# Editing a nanobody against a sigma-70 family sigma factor

The starting design is a 123-residue nanobody (VHH) for which modelling finds no reliable placement on the target. That target is a sigma-70 family RNA polymerase sigma factor from Pseudomonadota, possibly just one domain of it. All structures and binding effects here are computed, not measured.

Target sequence: ADEQSRGAVVAAIAGLPERLQMVIQLYFVEELNLAEIAEVLSVSVPRVHQLKAQALDKLRAALGDEFDVL

Starting design: QVQLQESGGGLVQAGDSLRLSCAASGRSISSYSMGWFRQAPGKEREFVAASARRTYYADSVKGRFTISRNNAKNTVYLQMNSLKPEDTAVYYCVAVEKDDDDDDVNGPGEDYWGQGTQVTVSS

Predicted complex (target, then binder):
């Protein structure tokens, strides 16, 4: 169950466009702030916010109820 | 636009050092934020290091890994010291195209990735 849920999360992240995968890694795992992420990705801070929102929307769609367990 | 080829991976012992190289062709790396990610079997791709205006490192590698560039050779390096078995992964170089526009200049695949190089650290 928990192992299946972790596998589903890993698969959902791997299914994201690569730039969105980078945003997930930088924001949630490495805990960089938006300005730092903007520098790494060479985009504006508002654009980072948009990319984060897009990544979360796609993960929610892919994971459904399992998204809330994260 | 830009093609990336990693090299320098291999099998080493815990505590060893290894230097990865990422040779770029097509465009100058000065136009890009350059970085390294890695992926171990069954795990998600994980951030390692980035060279943008400043350098950034994952907490798991700080103090052990150093990212650097040689613009004349159009090459990015990852110096990996004090390697641990948990560093075992395929290491990917990435070039992130600069985007100075607040508008959605979203080009899927505007980030360029190499093929990866395997690093295996045995104890």
């Amino acid at each position: 169950a928990d192992e299946q849920s972790r596998g589903a999360v890993v698969a959902a992240i791997a299914g994201l466009p690569e730039r969105l995968q980078m945003v997930i890694q930088l924001y949630f795992v490495e805990e960089l702030n938006l300005a730092e992420i903007a520098e790494v990705l060479s985009v504006s801070v508002p654009r980072v916010h948009q990319l984060k929102a897009q990544a979360l929307d796609k993960l929610r769609a892919a994971l459904g109820d399992e998204f809330d367990v994260l | 636009q830009v093609q990336l080829q990693e090299s320098g991976g291999g099998l080493v012992q815990a505590g060893d050092s290894l230097r990865l190289s990422c040779a770029a062709s097509g465009r100058s790396i000065s136009s890009y934020s350059m970085g390294w990610f890695r992926q171990a079997p069954g795990k998600e791709r994980e951030f390692v290091a980035a060279s943008a205006r400043r350098t950034y490192y994952a907490d798991s590698v700080k103090g052990r890994f150093t990212i650097s560039r040689n613009n004349a050779k159009n090459t990015v390096y990852l110096q990996m010291n004090s390697l641990k078995p948990e560093d075992t992964a395929v290491y990917y170089c990435v070039a992130v195209e600069k985007d100075d526009d607040d508008d959605d200049v979203n080009g899927p695949g505007e980030d360029y990735w190499g093929q990866g190089t395997q690093v295996t650290v045995s104890s």

Numbering runs sequentially along each chain rather than following an antibody scheme. Edits are always to the binder, whose binding loops are CDR1, CDR2 and CDR3. Each mutant is compared with the parent sequence, the best design so far, and its edits are kept only if it replaces that parent.

## Mutant 1: K98→I and N106→D

Without a settled pose, neither CDR3 residue has a known partner. What happens when K98 becomes hydrophobic and N106 acidic?

Result: Predicted affinity falls. The binder still finds no definite position, so no contacts explain the drop.

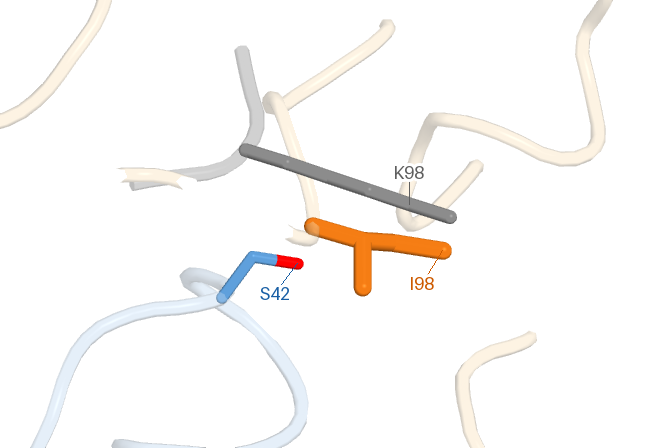
K98→I beside target S42, with the old side chain gray, the new one orange and target residues blue. Only one of the repeated predictions is pictured each time, with dashes for its possible hydrogen bonds; the discussion ignores those that don't recur across predictions.

## Mutant 2: E97→R and E110→N

These CDR3 glutamates also lack known partners. How does making one basic and the other neutral affect the complex?

Result: Computed binding goes up, and this mutant becomes the parent sequence. A pose emerges in which R97 grazes target L41, while N110 makes no lasting contact. Reducing the negative charge of a very acidic loop may help against a target with many glutamates, but neither edit can be credited alone.

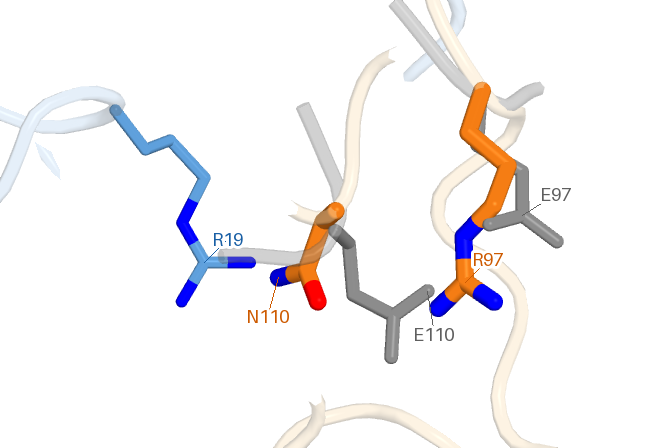
E97→R and E110→N, with target R19.

## Mutant 3: A58→N and R97→A

A58 in CDR2 lightly brushes target E30, as R97 does target L41. What follows from enlarging the first and trimming the second?

Result: The mutant comes out far behind in the prediction and loses its defined pose. Such faint contacts hardly explain this; the lost positive charge or crowding near E30 might.

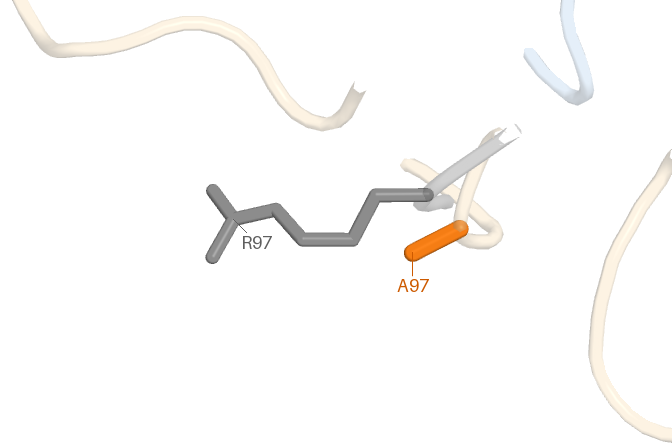
R97→A, with no target residue close enough to draw.

## Mutant 4: R53→D and Y56→V

In CDR2, R53 rests against target E39. Y56 lies across target E36, E39 and V40 and hydrogen-bonds to E39. How do aspartate and valine fare here?

Result: Predicted affinity falls sharply, and the placement becomes uncertain. Aspartate may repel E39, while valine lacks tyrosine's broad ring and hydroxyl. Either could be responsible.

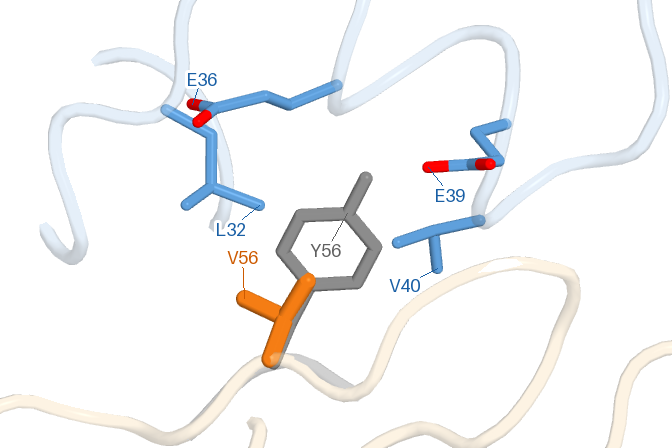
Y56→V laid onto the parent's pose, with target L32, E36, E39 and V40.

## Mutant 5: N106→Y

N106 in CDR3 has no consistent contact with the target. What does a large aromatic side chain do there?

Result: This single edit is predicted to destabilize the complex greatly, leaving no dependable pose. The contacts offer no explanation, though a change in loop shape is possible.

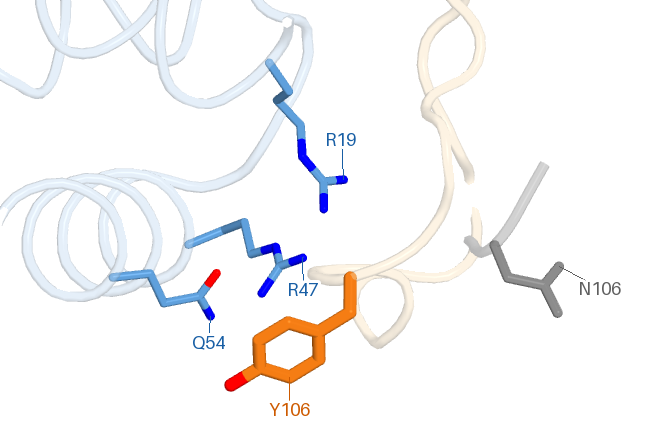
N106→Y laid onto the parent's pose, with target R19, R47 and Q54.

## Mutant 6: V96→S and D99→E

In CDR3, V96 sits against target L41, and D99 against target V43. What if the first turns polar and the second grows longer?

Result: Computed binding goes down, and the pose is no longer clear. Serine is probably a poor partner for leucine, although the longer acid could also fit badly.

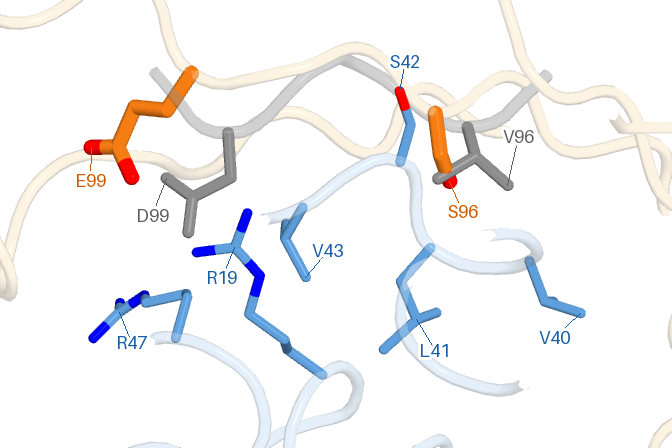
V96→S and D99→E, with target R19, V40, L41, S42, V43 and R47.

## Mutant 7: S33→D and K98→D

S33 in CDR1 hydrogen-bonds to the backbone of target V40, and K98 just reaches target S42. How does the interface respond to aspartate at both?

Result: Predicted affinity falls steeply, with no reliable placement. Aspartate normally cannot donate a hydrogen bond as serine does, and extra negative charge near target E39 may add to the cost.

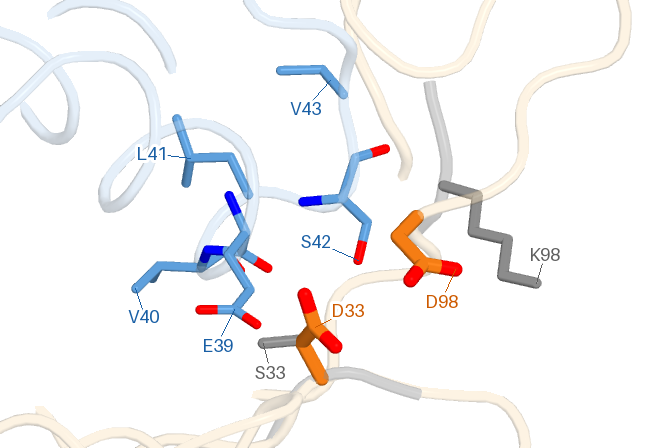
S33→D and K98→D laid onto the parent's pose, with target E39, V40, L41, S42 and V43.

## Mutant 8: V96→S and K98→R

V96 contacts target L41, while K98 skims target S42. What does serine at 96 do when paired with an edit that preserves charge?

Result: The mutant finishes far behind in the prediction, without a settled pose. Both mutants carrying S96 lose ground, which suggests that the hydrophobic contact with L41 matters, but V96→S is not tested alone.

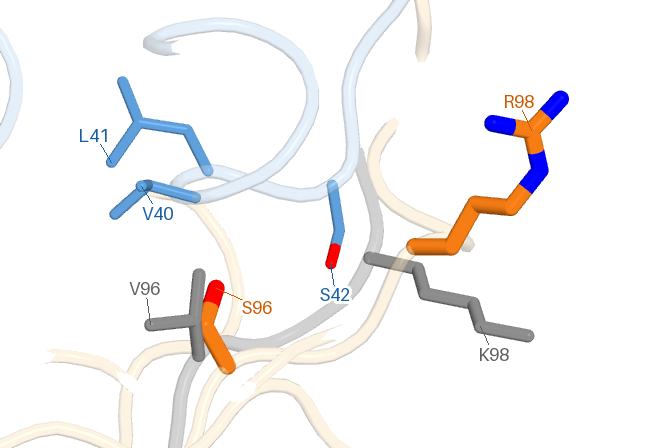
V96→S and K98→R laid onto the parent's pose, with target V40, L41 and S42.

## Mutant 9: Y56→S and G109→T

Y56 covers target E36, E39 and V40, whereas G109 in CDR3 has no regular partner. What comes of serine and threonine in their places?

Result: Computed binding goes down substantially, and the pose is lost. Serine keeps a hydroxyl but probably lacks the reach and surface of tyrosine. Replacing glycine may also restrict the loop.

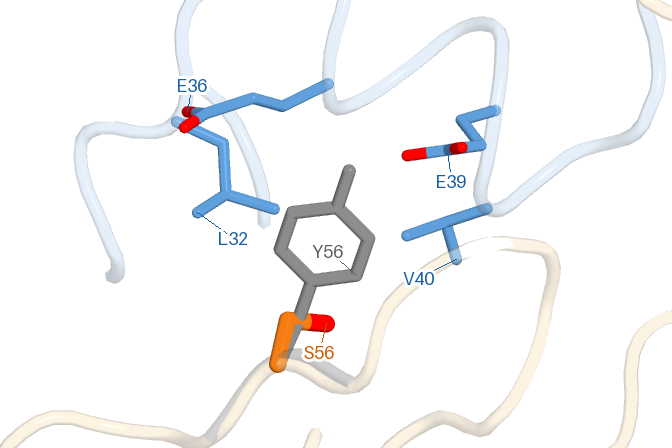
Y56→S laid onto the parent's pose, with target L32, E36, E39 and V40.

## Mutant 10: V96→I

V96 leans on target L41. What difference does one more carbon make?

Result: Predicted affinity is essentially unchanged, so the parent sequence stays. I96 keeps the L41 contact, and binder S33 gains hydrogen bonds to target S42 and the backbone of target E39. The site appears to accept either branched hydrophobic residue.

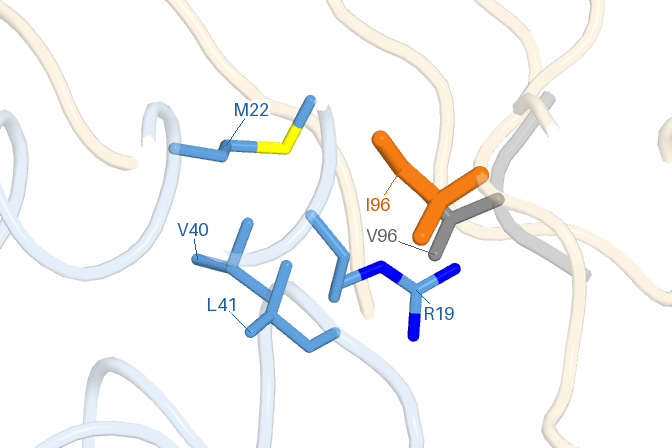
V96→I, with target R19, M22, V40 and L41.

## Mutant 11: S33→L and V96→A

S33 bonds to the backbone of target V40, and V96 meets target L41. What if the first gains bulk while the second loses it?

Result: The pair is predicted to destabilize the complex severely, and no clear pose survives. Leucine's side chain cannot hydrogen-bond, and alanine may be too short to reach L41; their effects cannot be separated.

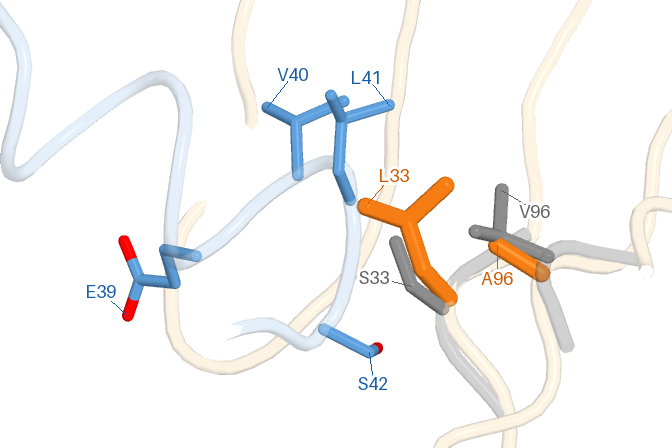
S33→L and V96→A laid onto the parent's pose, with target E39, V40, L41 and S42.

## Mutant 12: R53→Y and N110→D

R53 lies against target E39, while N110 has no stable contact. How do an aromatic residue at 53 and an acid at 110 compare?

Result: Predicted affinity falls a long way, and the binder has no definite position. Both edits make it more negative, and one removes a positive charge beside E39, a plausible cause.

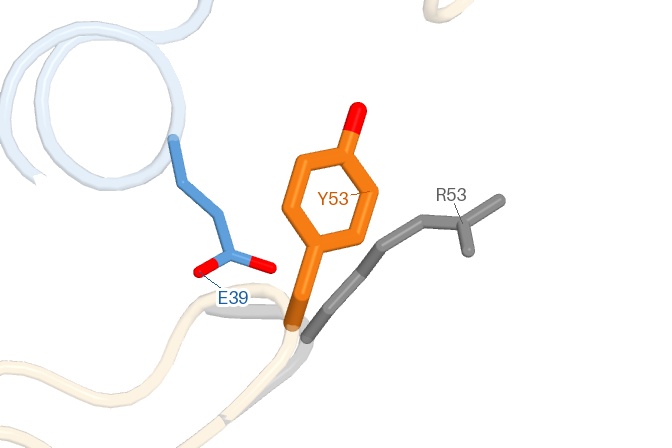
R53→Y laid onto the parent's pose, with target E39.

## Mutant 13: A52→H and N110→E

A52 in CDR2 nestles against target E39, and N110 lacks a partner. What happens with histidine at 52 and the original glutamate at 110?

Result: The mutant comes out about level in the prediction and is not kept. It adopts a different pose, with H52 against target Q50 and A53 and E110 still unengaged. Histidine may not fit the old site, so a similar outcome need not mean a similar interface.

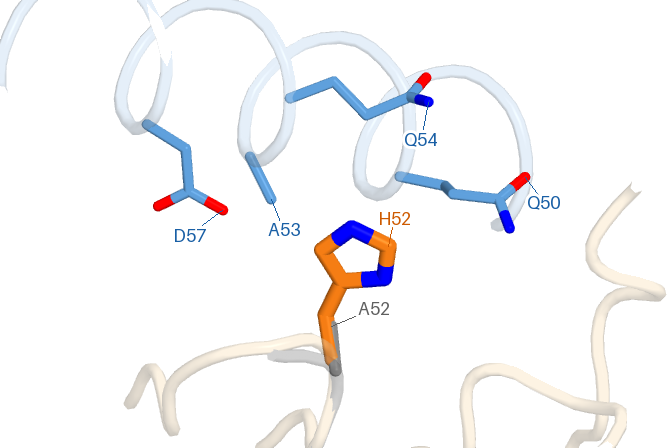
A52→H with the old binder laid onto the new pose, showing target Q50, A53, Q54 and D57.

## Mutant 14: V96→I and V105→I

V96 touches target L41, while V105, further along CDR3, makes no persistent contact. What does isoleucine at both positions do?

Result: Predicted affinity rises, making this the new parent sequence. I96 reaches target M22 as well as L41, and I105 settles against target L20, L51 and Q54. Binder R45 loses a salt bridge with target E18, and binder R53 leaves target E39. Since V96→I alone changes little, the gain probably comes from I105 covering the leucines, alone or in concert with I96.

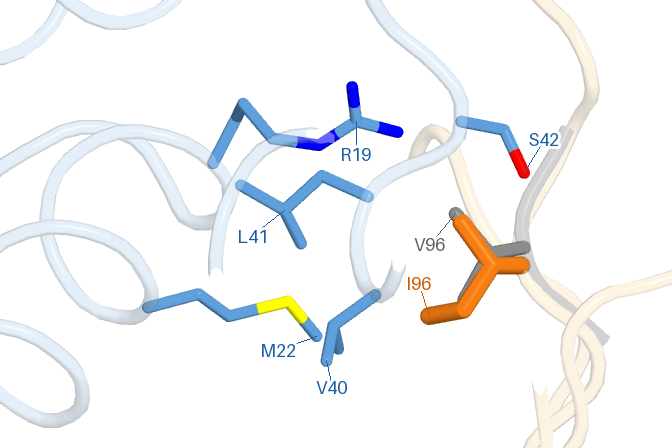
V96→I, with target R19, M22, V40, L41 and S42.

## Mutant 15: D101→E and N106→F

In this parent, CDR3 residues D101 and N106 make glancing contact with target R47 and P17, respectively. How do larger side chains fare?

Result: Computed binding holds roughly steady, and the edits are dropped. Neither new residue keeps a consistent contact, suggesting that the added bulk goes unused. Unlike tyrosine in the earlier parent, this aromatic residue at 106 comes with no evident penalty.

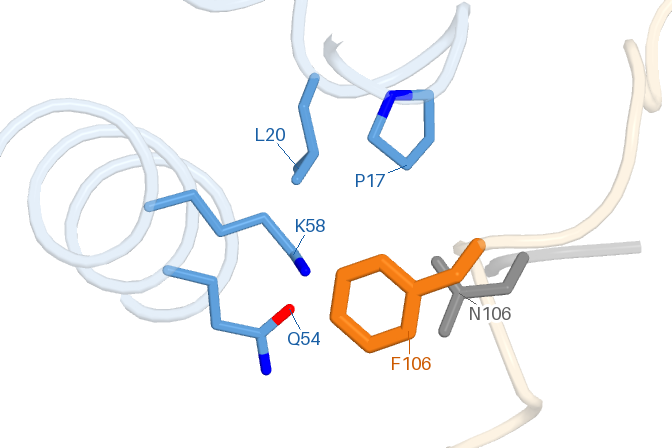
N106→F, with target P17, L20, Q54 and K58.

## Mutant 16: N106→I and D111→H

N106 brushes target P17. D111 in CDR3 forms a salt bridge with target R19 but sits near the like-charged target E18. What do isoleucine and histidine make of these sites?

Result: This mutant comes out behind in the prediction. I106 rests on P17 and H111 on target R19 and M22, while binder I96 loses M22. The new contacts may not repay the lost salt bridge, or isoleucine may disturb the loop.

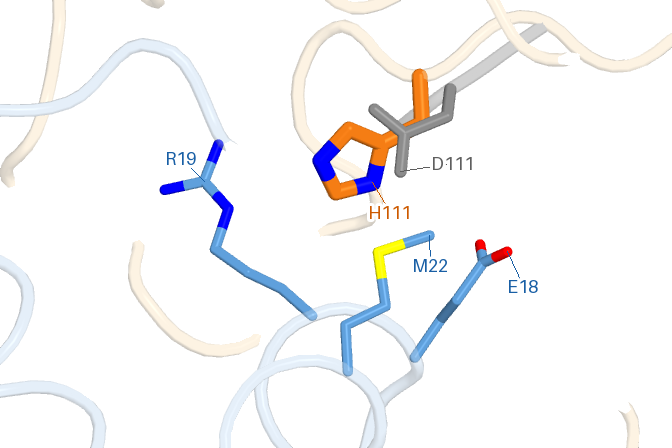
D111→H, with target E18, R19 and M22.

## Mutant 17: Y56→R

Y56 now spans target L32, E36, E39 and V40 and still hydrogen-bonds to E39. How does arginine compare on this partly acidic patch?

Result: Computed binding goes down sharply, and the pose becomes unreliable. This edit isolates position 56, and agrees with the valine and serine mutants. Complementary charge apparently cannot replace a ring that covers L32 and V40 while presenting a hydroxyl to E39.

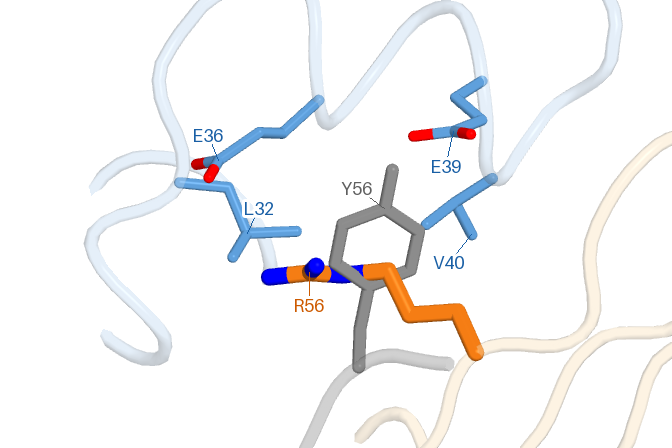
Y56→R, with target L32, E36, E39 and V40.

## Mutant 18: D111→L

D111 is attracted to target R19 and repelled by target E18. What happens when a hydrocarbon side chain replaces it?

Result: The edit is predicted to stabilize the complex and is kept. L111 takes over contact with target M22 from binder I96. Binder E44 now meets target A14, R45 regains its salt bridge with target E18, and R54 gains a backbone hydrogen bond to target E39.

Relieving repulsion and covering methionine probably outweigh the lost R19 bridge. Histidine also removes the acid but is more polar, which may suit M22 less well, though N106→I clouds that comparison.

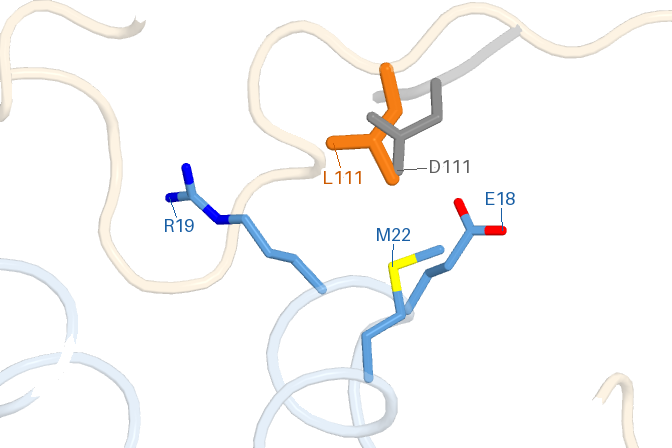
D111→L, with target E18, R19 and M22.

## The final design

Mutant 18 is the best design overall, carrying V96→I, E97→R, V105→I, E110→N and D111→L. It comes out far ahead of the start in the prediction, with moderate confidence in the modelled interface.

Final sequence: QVQLQESGGGLVQAGDSLRLSCAASGRSISSYSMGWFRQAPGKEREFVAASARRTYYADSVKGRFTISRNNAKNTVYLQMNSLKPEDTAVYYCVAIRKDDDDDDINGPGNLYWGQGTQVTVSS

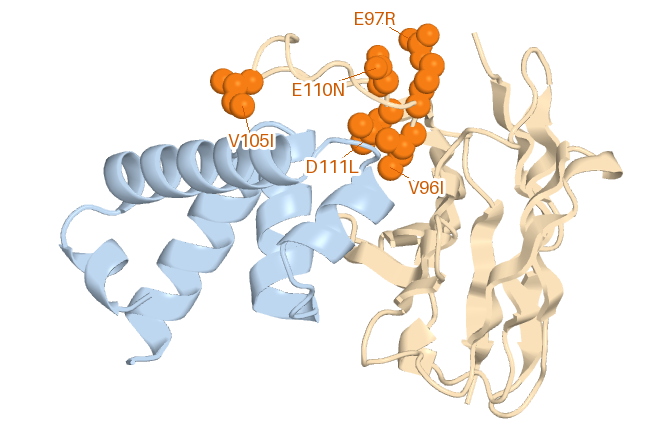
The whole final complex, with the target pale blue, the binder pale orange and side chains that differ from the start as orange spheres.

## What this target wants from a binder

The predictions favor hydrophobic CDR3 side chains on the target's helices: valine or isoleucine at 96 for L41, isoleucine at 105 near L51, and leucine at 111 for M22. Binder framework residues F37 and F47 add cover over target M22 and L26, respectively.

Around target E39 and V40, they favor tyrosine at binder position 56, alongside a small hydrogen-bonding serine at 33, a compact alanine at 52 and arginines at 53 and 54. Of these, only Y56 is tested by itself.

Charge appears useful where it has a partner. In the final model, binder D99 and D103 pair with target R19, D103 also with target R47, and binder R45 and R54 with target E18 and E39, respectively.

The predictions argue against replacing Y56, shrinking residue 96, or placing acids near target E18 and E39. They also give no reason to add bulk at 106, and suggest keeping R97 despite its scant contact with the target.